# Designing a minibinder against a VapC toxin

The target is a bacterial VapC family toxin from a type II toxin-antitoxin system, or possibly one domain of it.

Target sequence: MEPRRVLIDTNVVLWAASDTHRLSRRARSTLNDAATRPWLSAVTGVEIATKVAIGKLRLDLPAGEFIAEGSRSLGAAVLPVTMEHALGVSDLPMHHRDPFDRLLVAQARSEGLAILTADRVFARYDVEVIW

Starting binder sequence: SKESEIFKRGIQFSDDPEEQREEIEELVKSVYEALKSASEKGINLTIYRSFPASALPKENLKYLLDTLAEKGIDYEKRITAQGTIELRLRLKKQ

Structure prediction before any mutation:
Amino acid sequence: MEPRRVLIDTNVVLWAASDTHRLSRRARSTLNDAATRPWLSAVTGVEIATKVAIGKLRLDLPAGEFIAEGSRSLGAAVLPVTMEHALGVSDLPMHHRDPFDRLLVAQARSEGLAILTADRVFARYDVEVIW
Amino acid sequence: SKESEIFKRGIQFSDDPEEQREEIEELVKSVYEALKSASEKGINLTIYRSFPASALPKENLKYLLDTLAEKGIDYEKRITAQGTIELRLRLKKQ
């Protein structure tokens, strides 16, 4: 059986940590399925750390510790950002202005990953979206 | 043979007890399929799952453990000082 490989967006990490009711039934089912291979992007790390630093996100613990705990709880492997991922952003239509979201799309396309996200804008790209 | 990987993963339960029973059935099925697939390849797999004890009412915790047993899955259960239930799951011998 081939595992389902999914890239988790930043909101899913946050909601899985403290607001699990915001996850859709399909998102919970996907995360719970033993065949799922979840990935957590280093982009999510940058996004969380940046938002904490500029006061747009508040956490009860340091961002690095939060990410490590979230990755462990979700059983997610960390996906680093490569030059191929970074350059892949230039090929995307301009559906998102947020560079973090655009980079997640580029990573998902390059690595052949579905994206687990509530953001319907992701469906406008050539990527599979799960929600 | 040796035991292979323990893969710690939290379970995301709904807060609706009726939906939790469906989620338990889905979870147990996926665990069984993973354990069976590993067994067919000669691997003694242990699957590790965790969740807050507060996530399930007593009736649904019992339902989870009973459903695992009915499916032929042995479990070891531990409750941490932080109130987290940890399960180690393996196919029953025989």

Every structure and every effect on binding described here is a computed prediction, not a measurement.

## Round 1

Problem: What happens if the starting binder takes Q to N at loop position 12 and E to K at position 26, in its first helix?

Solution: The pair is predicted to be harmful. The shorter N12 still reaches the target's L23, R28 and N32 but loses L31. E26 forms a salt bridge with target R25 and a hydrogen bond with S29, whereas K26 only brings a like charge near R25. Either loss could matter, and the starting design stays.

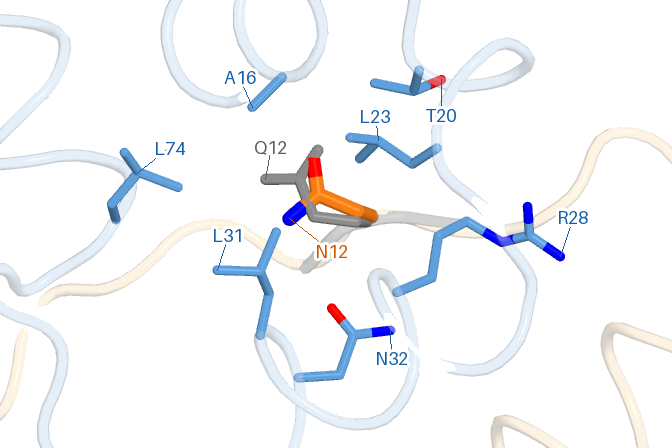
Q to N at position 12 near target L23, R28, L31 and N32, with the old side chain gray, the new one orange and target residues blue. Throughout, dashed lines are the polar contacts of just the one model drawn; the discussion ignores those that don't recur across predictions.

## Round 2

Problem: How does the binder fare with E to L at position 22, in the first helix, and R to K at position 49, in the second strand?

Solution: Together they are predicted to be very harmful, leaving no reliable bound structure. Leucine cannot keep E22's salt bridge with target R25, while R49 only grazes target N32 and A34. The blame cannot be divided, and both substitutions are dropped.

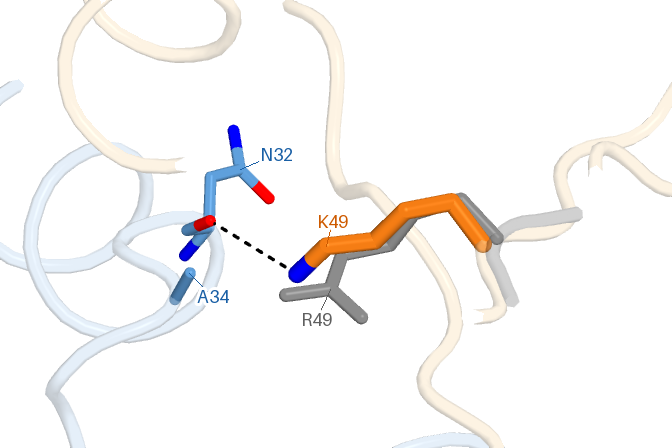
R to K at position 49, near target N32 and A34.

## Round 3

Problem: What does I to Y at binder loop position 11 do?

Solution: It is predicted to be harmful and is discarded. I11 only brushes target N32. Tyrosine rests against that residue, but binder L27 loses its own contact there, so the large ring may merely displace a neighbor.

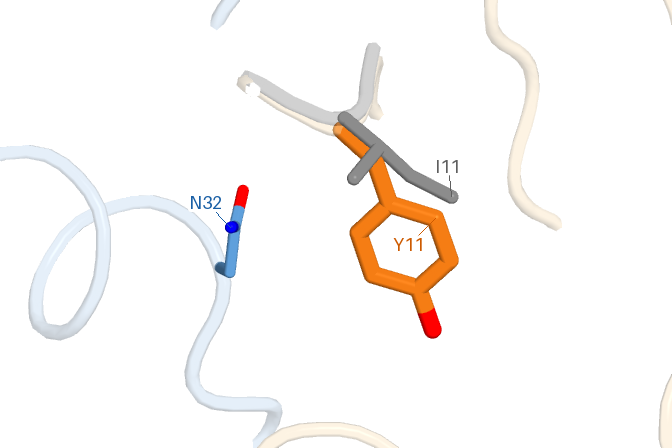
I to Y at position 11, beside target N32.

## Round 4

Problem: What follows from R to P at position 49, in the binder's second strand?

Solution: Proline is predicted to be harmless, but brings no gain and is not kept. The faint contacts with target N32 and A34 vanish, and binder L27 leaves N32. Meanwhile binder R9, I11 and Q12 gain contacts with target L31, N32 and A16, respectively. R49's direct contacts appear dispensable.

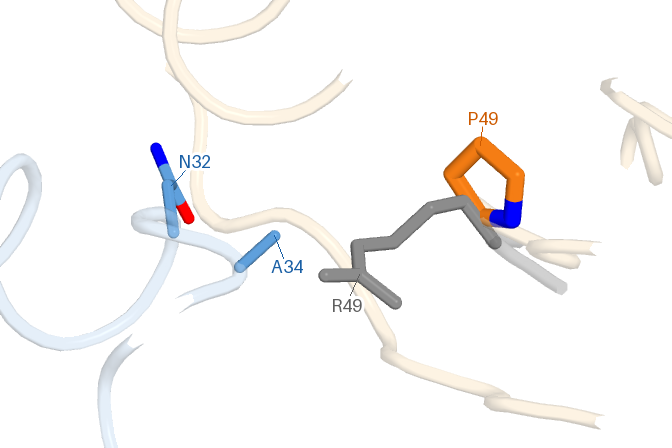
R to P at position 49, near target N32 and A34.

## Round 5

Problem: How does G to Q at binder loop position 10 affect the design?

Solution: This substitution is predicted to be helpful, and it gives the best design so far. Both residues make the same backbone-to-backbone hydrogen bond with target S73, so the contacts do not explain the gain. Glutamine is less flexible than glycine and may steady the loop.

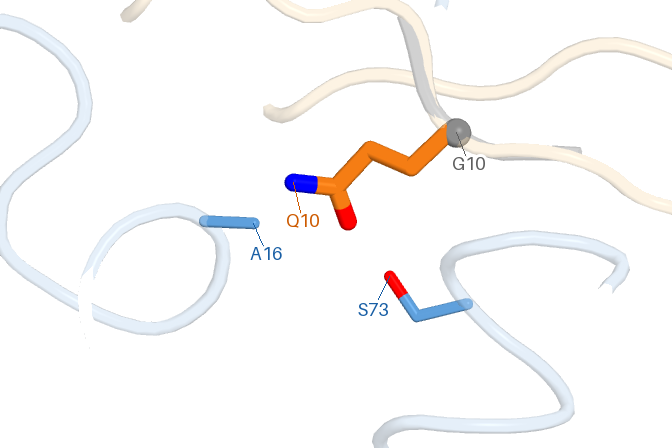
G to Q at position 10, with target A16 and S73.

## Round 6

Problem: With Q10 in place, what does R to E at binder position 49 do?

Solution: The prediction is that it is harmful, so R49 stays. Glutamate makes no lasting contact with the target. Binder R9 gains a hydrogen bond to the target's N32 backbone, but loses one to the T36 backbone and leaves P38. Since proline also gives up R49's contacts without penalty, this shift of R9 is the likelier cause.

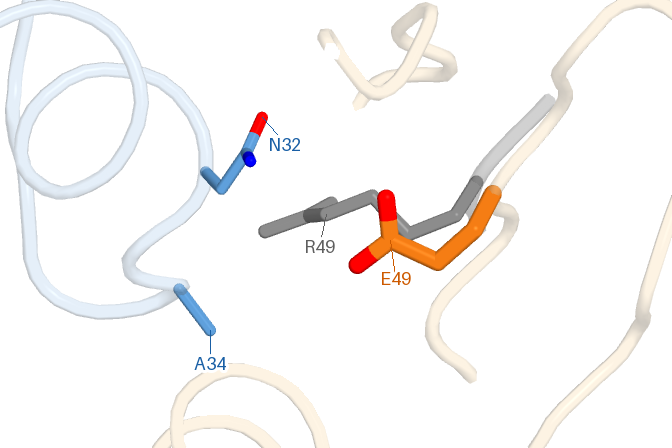
R to E at position 49, near target N32 and A34.

## Round 7

Problem: What is the effect of E to R at position 23, in the binder's first helix?

Solution: It is predicted to be severely harmful, and no dependable complex emerges. E23 lies against target R25 and forms a salt bridge with R28. An arginine facing those arginines probably turns attraction into repulsion. E23 is retained.

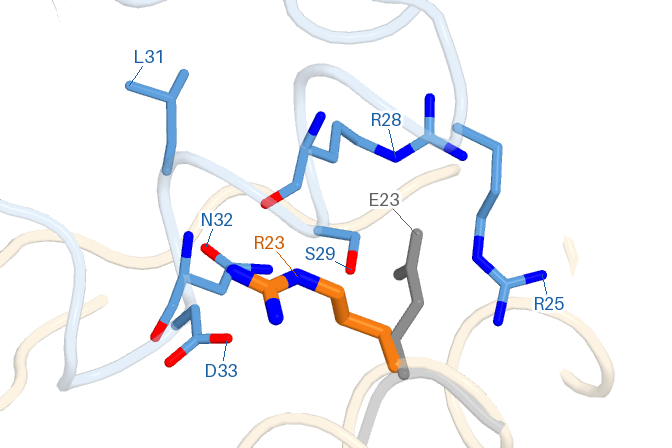
E to R at position 23, overlaid on the earlier pose near target R25 and R28.

## Round 8

Problem: What if the binder takes R to S at loop position 9 and L to R at helix position 27?

Solution: The combination is predicted to be very harmful, with no credible placement on the target, and is rejected. R9 hydrogen-bonds to the backbone of target D33, T36 and L74 and lies against P38 and L74, a span too wide for serine. L27 rests on target N32, and arginine there adds positive charge near an already basic surface. Either could be responsible.

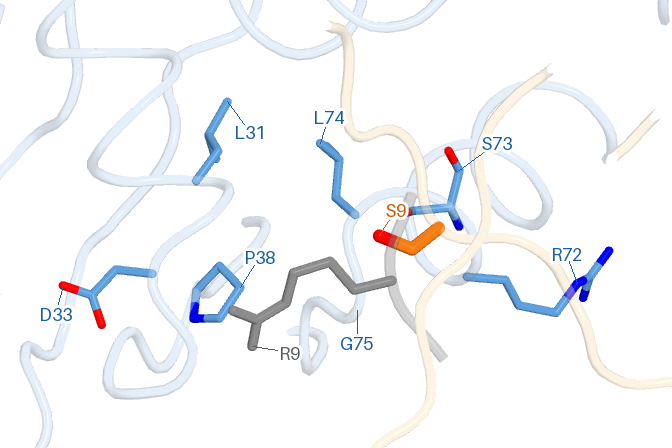
R to S at position 9, overlaid on the earlier pose near target D33, P38 and L74.

## Round 9

Problem: How do Q to D at binder position 12 and E to Q at position 22 work together?

Solution: They are predicted to be highly harmful, and the binder can no longer be placed with confidence. Q12 sits among target A16, L23, R28 and L31, a largely nonpolar setting that may suit a short, charged aspartate poorly. Q22 lacks the charge for the salt bridge with target R25. Their effects cannot be separated, and neither is kept.

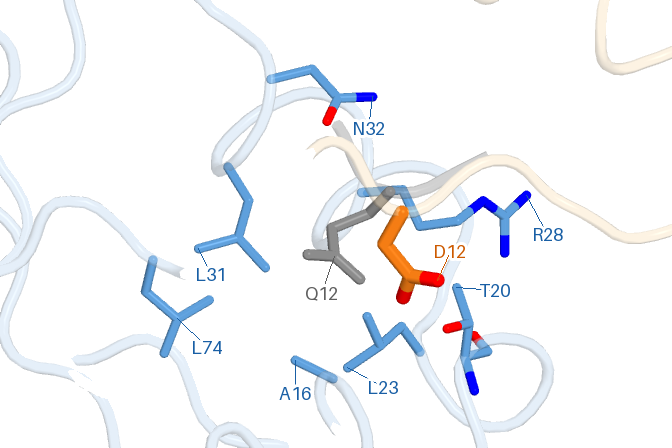
Q to D at position 12, overlaid on the earlier pose near target A16, L23, R28 and L31.

## Round 10

Problem: What does A to I at position 34, in the binder's first helix, do?

Solution: Isoleucine is predicted to be very harmful, yielding no trustworthy complex. The binder's A34 makes only slight contact with the target's A34, which hardly explains so large an effect. A bulky, branched side chain may crowd the interface or the binder's own fold. Alanine stays.

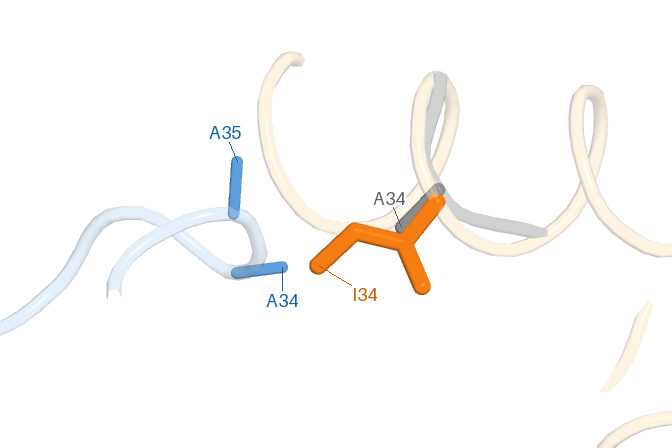
A to I at binder position 34, overlaid on the earlier pose near target A34 and A35.

## Round 11

Problem: What comes of I to F at position 6, in the binder's first strand, with E to Y at helix position 33?

Solution: These substitutions are predicted to be harmful and are set aside. Neither residue at position 6 holds a contact with the target, and Y33 loses only E33's glancing touch on target M1. The contacts leave the decline unexplained.

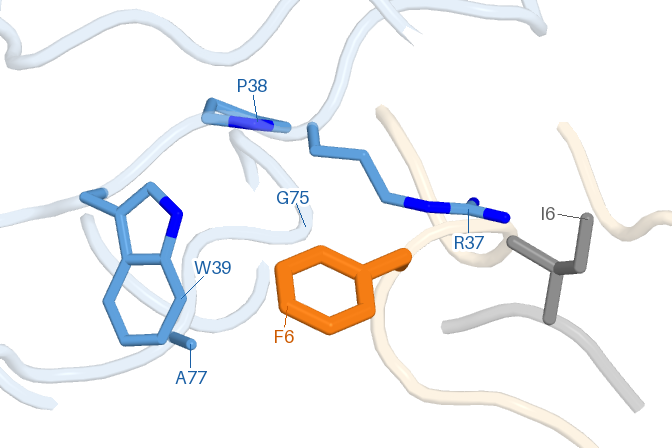
I to F at position 6, with the old binder overlaid on the new pose near target R37, P38 and W39.

## Round 12

Problem: How does the binder respond to I to V at position 6 and Q to L at position 10?

Solution: The predicted effect is harmful, so neither is adopted. V6, like I6, has no stable contact with the target. L10 keeps the backbone bond with target S73 and leans against that residue. Binder Q12 gains a hydrogen bond to target T20, while binder R9 loses one to the D33 backbone. These mixed changes point to no single cause.

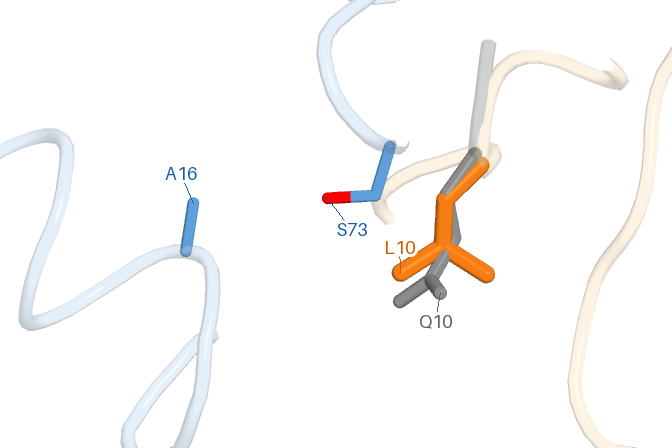
Q to L at position 10, with target A16 and S73.

## Round 13

Problem: What happens with K to M at binder loop position 8 and E to D at helix position 23?

Solution: The pair is predicted to be helpful, and both join Q10 in the best design so far. D23 keeps the salt bridge with target R28, though it no longer lies against R25. M8 skims target R72 as K8 does, and removing the positive charge there may ease repulsion. Binder R9 gains contact with target G75 but loses hydrogen bonds to D33 and L74. Neither substitution can be credited alone.

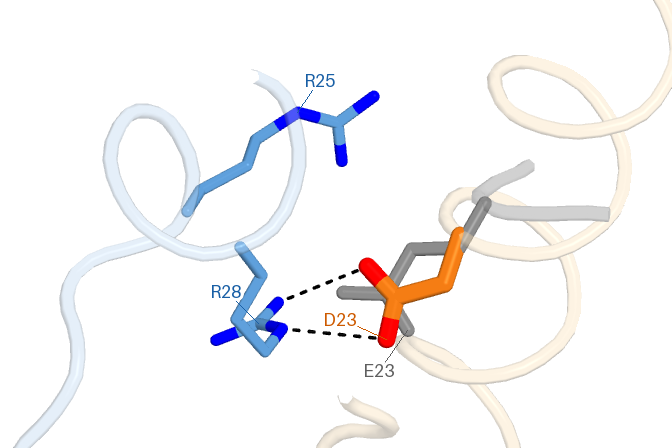
E to D at position 23, with target R25 and R28.

## Round 14

Problem: What is the result of F to N at binder loop position 13 with E to D at position 22?

Solution: This pairing is predicted to be severely harmful, giving no convincing bound arrangement, and is dropped. F13 only grazes target T20 and R28, though its ring might support the binder's loop. E22 lies against target R25 and pairs with its charge, which aspartate would have to do with less reach. The cause remains open.

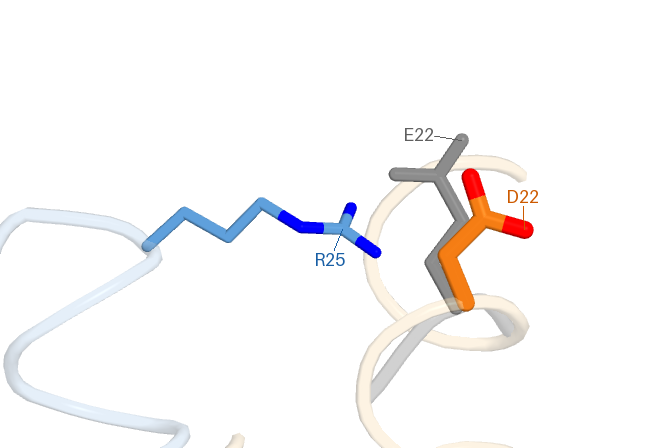
E to D at position 22, overlaid on the earlier pose beside target R25.

## Round 15

Problem: What does Q to I at binder position 10 do by itself?

Solution: Isoleucine is predicted to be harmful, and Q10 stays. Both residues now rest against target S73 and bond to its backbone, so the contacts offer no explanation. Together with the leucine variant, this suggests that a branched, nonpolar side chain suits the spot less well than glutamine.

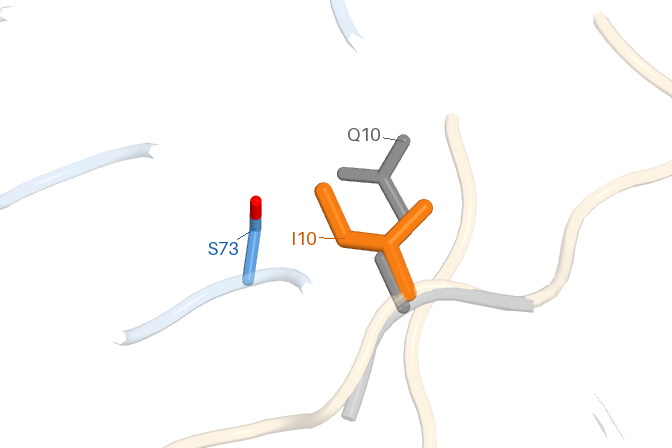
Q to I at position 10, beside target S73.

## Round 16

Problem: How does the design fare with D to E at binder loop position 15 and E to D at helix position 26?

Solution: The exchange is predicted to be harmless, though with no advantage it is not carried forward. Either acid at position 15 just brushes target T20 and H21. D26 keeps the salt bridge with target R25 and trades the hydrogen bond to S29 for simple contact. Charge may matter more than length here.

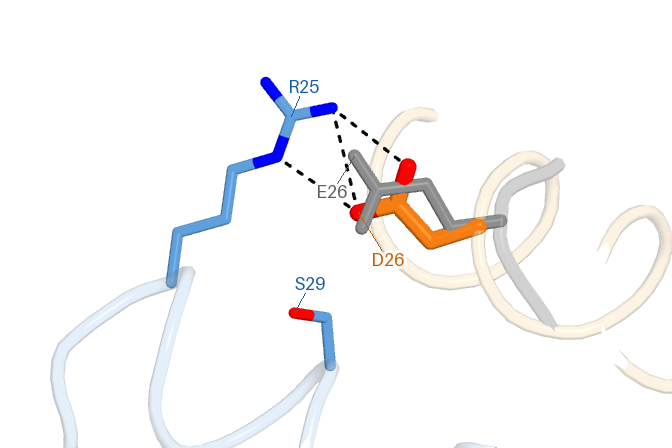
E to D at position 26, with target R25 and S29.

## Round 17

Problem: What do I to L at position 11 and Q to F at position 12 do in the binder's loop?

Solution: Together they are predicted to be helpful, and both enter the best design so far. F12 keeps Q12's contacts with target L23, R28 and L31 and its backbone hydrogen bond to N32, and also reaches A16, T20 and L74. L11 settles against target N32 as binder L27 leaves it. The aromatic ring plausibly fills a nonpolar pocket, but it is not tested without L11.

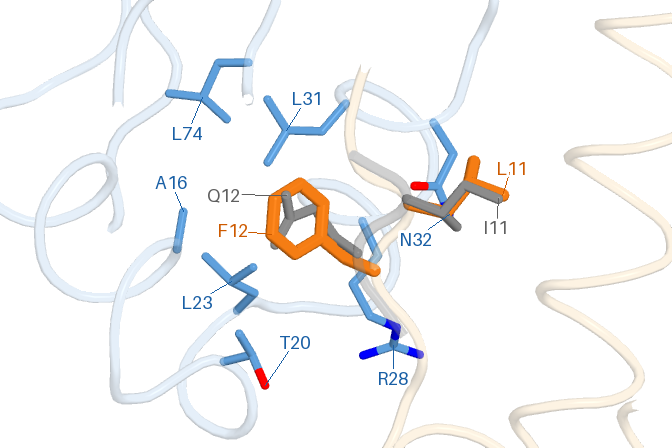
Q to F at position 12 and I to L at position 11, with target A16, T20, L23, R28, L31, N32 and L74.

## Round 18

Problem: What follows from E to K at position 22 and E to D at position 33, both in the binder's first helix?

Solution: They are predicted to be harmless, but do not displace the best design so far. K22 loses the salt bridge with target R25, and D33 loses the faint contact with target M1. Binder E19 also gives up its bridge with target R28, while binder R9 regains contact with L74. E22's bridge thus appears dispensable in this design, which cautions against blaming position 22 for the earlier losses.

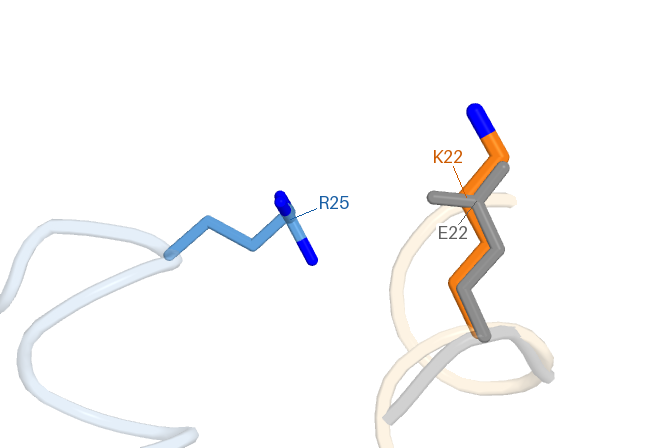
E to K at position 22, near target R25.

## Round 19

Problem: What happens when the binder takes E to Y at position 26 and M in place of R at position 49?

Solution: Both together are predicted to be very harmful, and neither is kept. Y26 lies against target S29 and D33 and hydrogen-bonds to D33, but gives up the salt bridge with R25. M49 loses R49's light contacts. The missing charge at position 26 is a plausible cause, consistent with the lysine and aspartate variants, though none of these substitutions is tested alone.

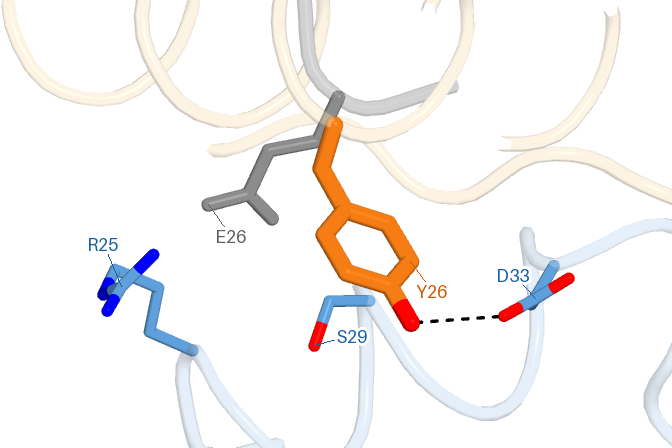
E to Y at position 26, with target R25, S29 and D33.

## What this target wants from a binder

The best design overall comes from round 17 and is predicted to be far better than the start, with a confidently modelled interface. It carries K to M at position 8, G to Q at 10, I to L at 11, Q to F at 12 and E to D at 23.

Final binder sequence: SKESEIFMRQLFFSDDPEEQREDIEELVKSVYEALKSASEKGINLTIYRSFPASALPKENLKYLLDTLAEKGIDYEKRITAQGTIELRLRLKKQ

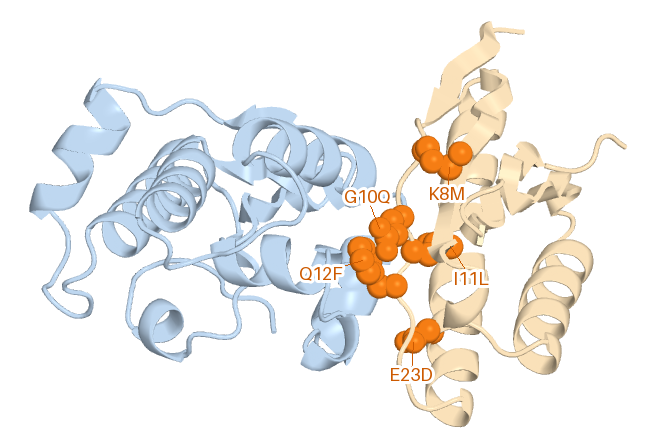
The final complex, with the target pale blue, the binder pale orange and side chains that differ from the start as orange spheres.

In the binder's loop, the predictions favor a long arginine at position 9, bonding to the backbone of target T36 and L74, and glutamine at 10, against target S73. They favor leucine at 11, on target N32, paired with an aromatic ring at 12 among target A16, T20, L23, R28, L31 and L74.

Along the binder's first helix, they favor acids facing the target's arginines, especially at position 23 for R28 and position 26 for R25. Binder E19 and E22 also form salt bridges, but these appear less essential. Binder S30 rests on target D33 and bonds to the backbone of target A34.

The predictions argue against arginine at binder position 23, isoleucine at 10 or 34, tyrosine at 11 and glutamate at 49. With less certainty, because the evidence comes from paired substitutions, they also disfavor shortening R9, placing a short polar residue at 12, or removing the negative charge at 26.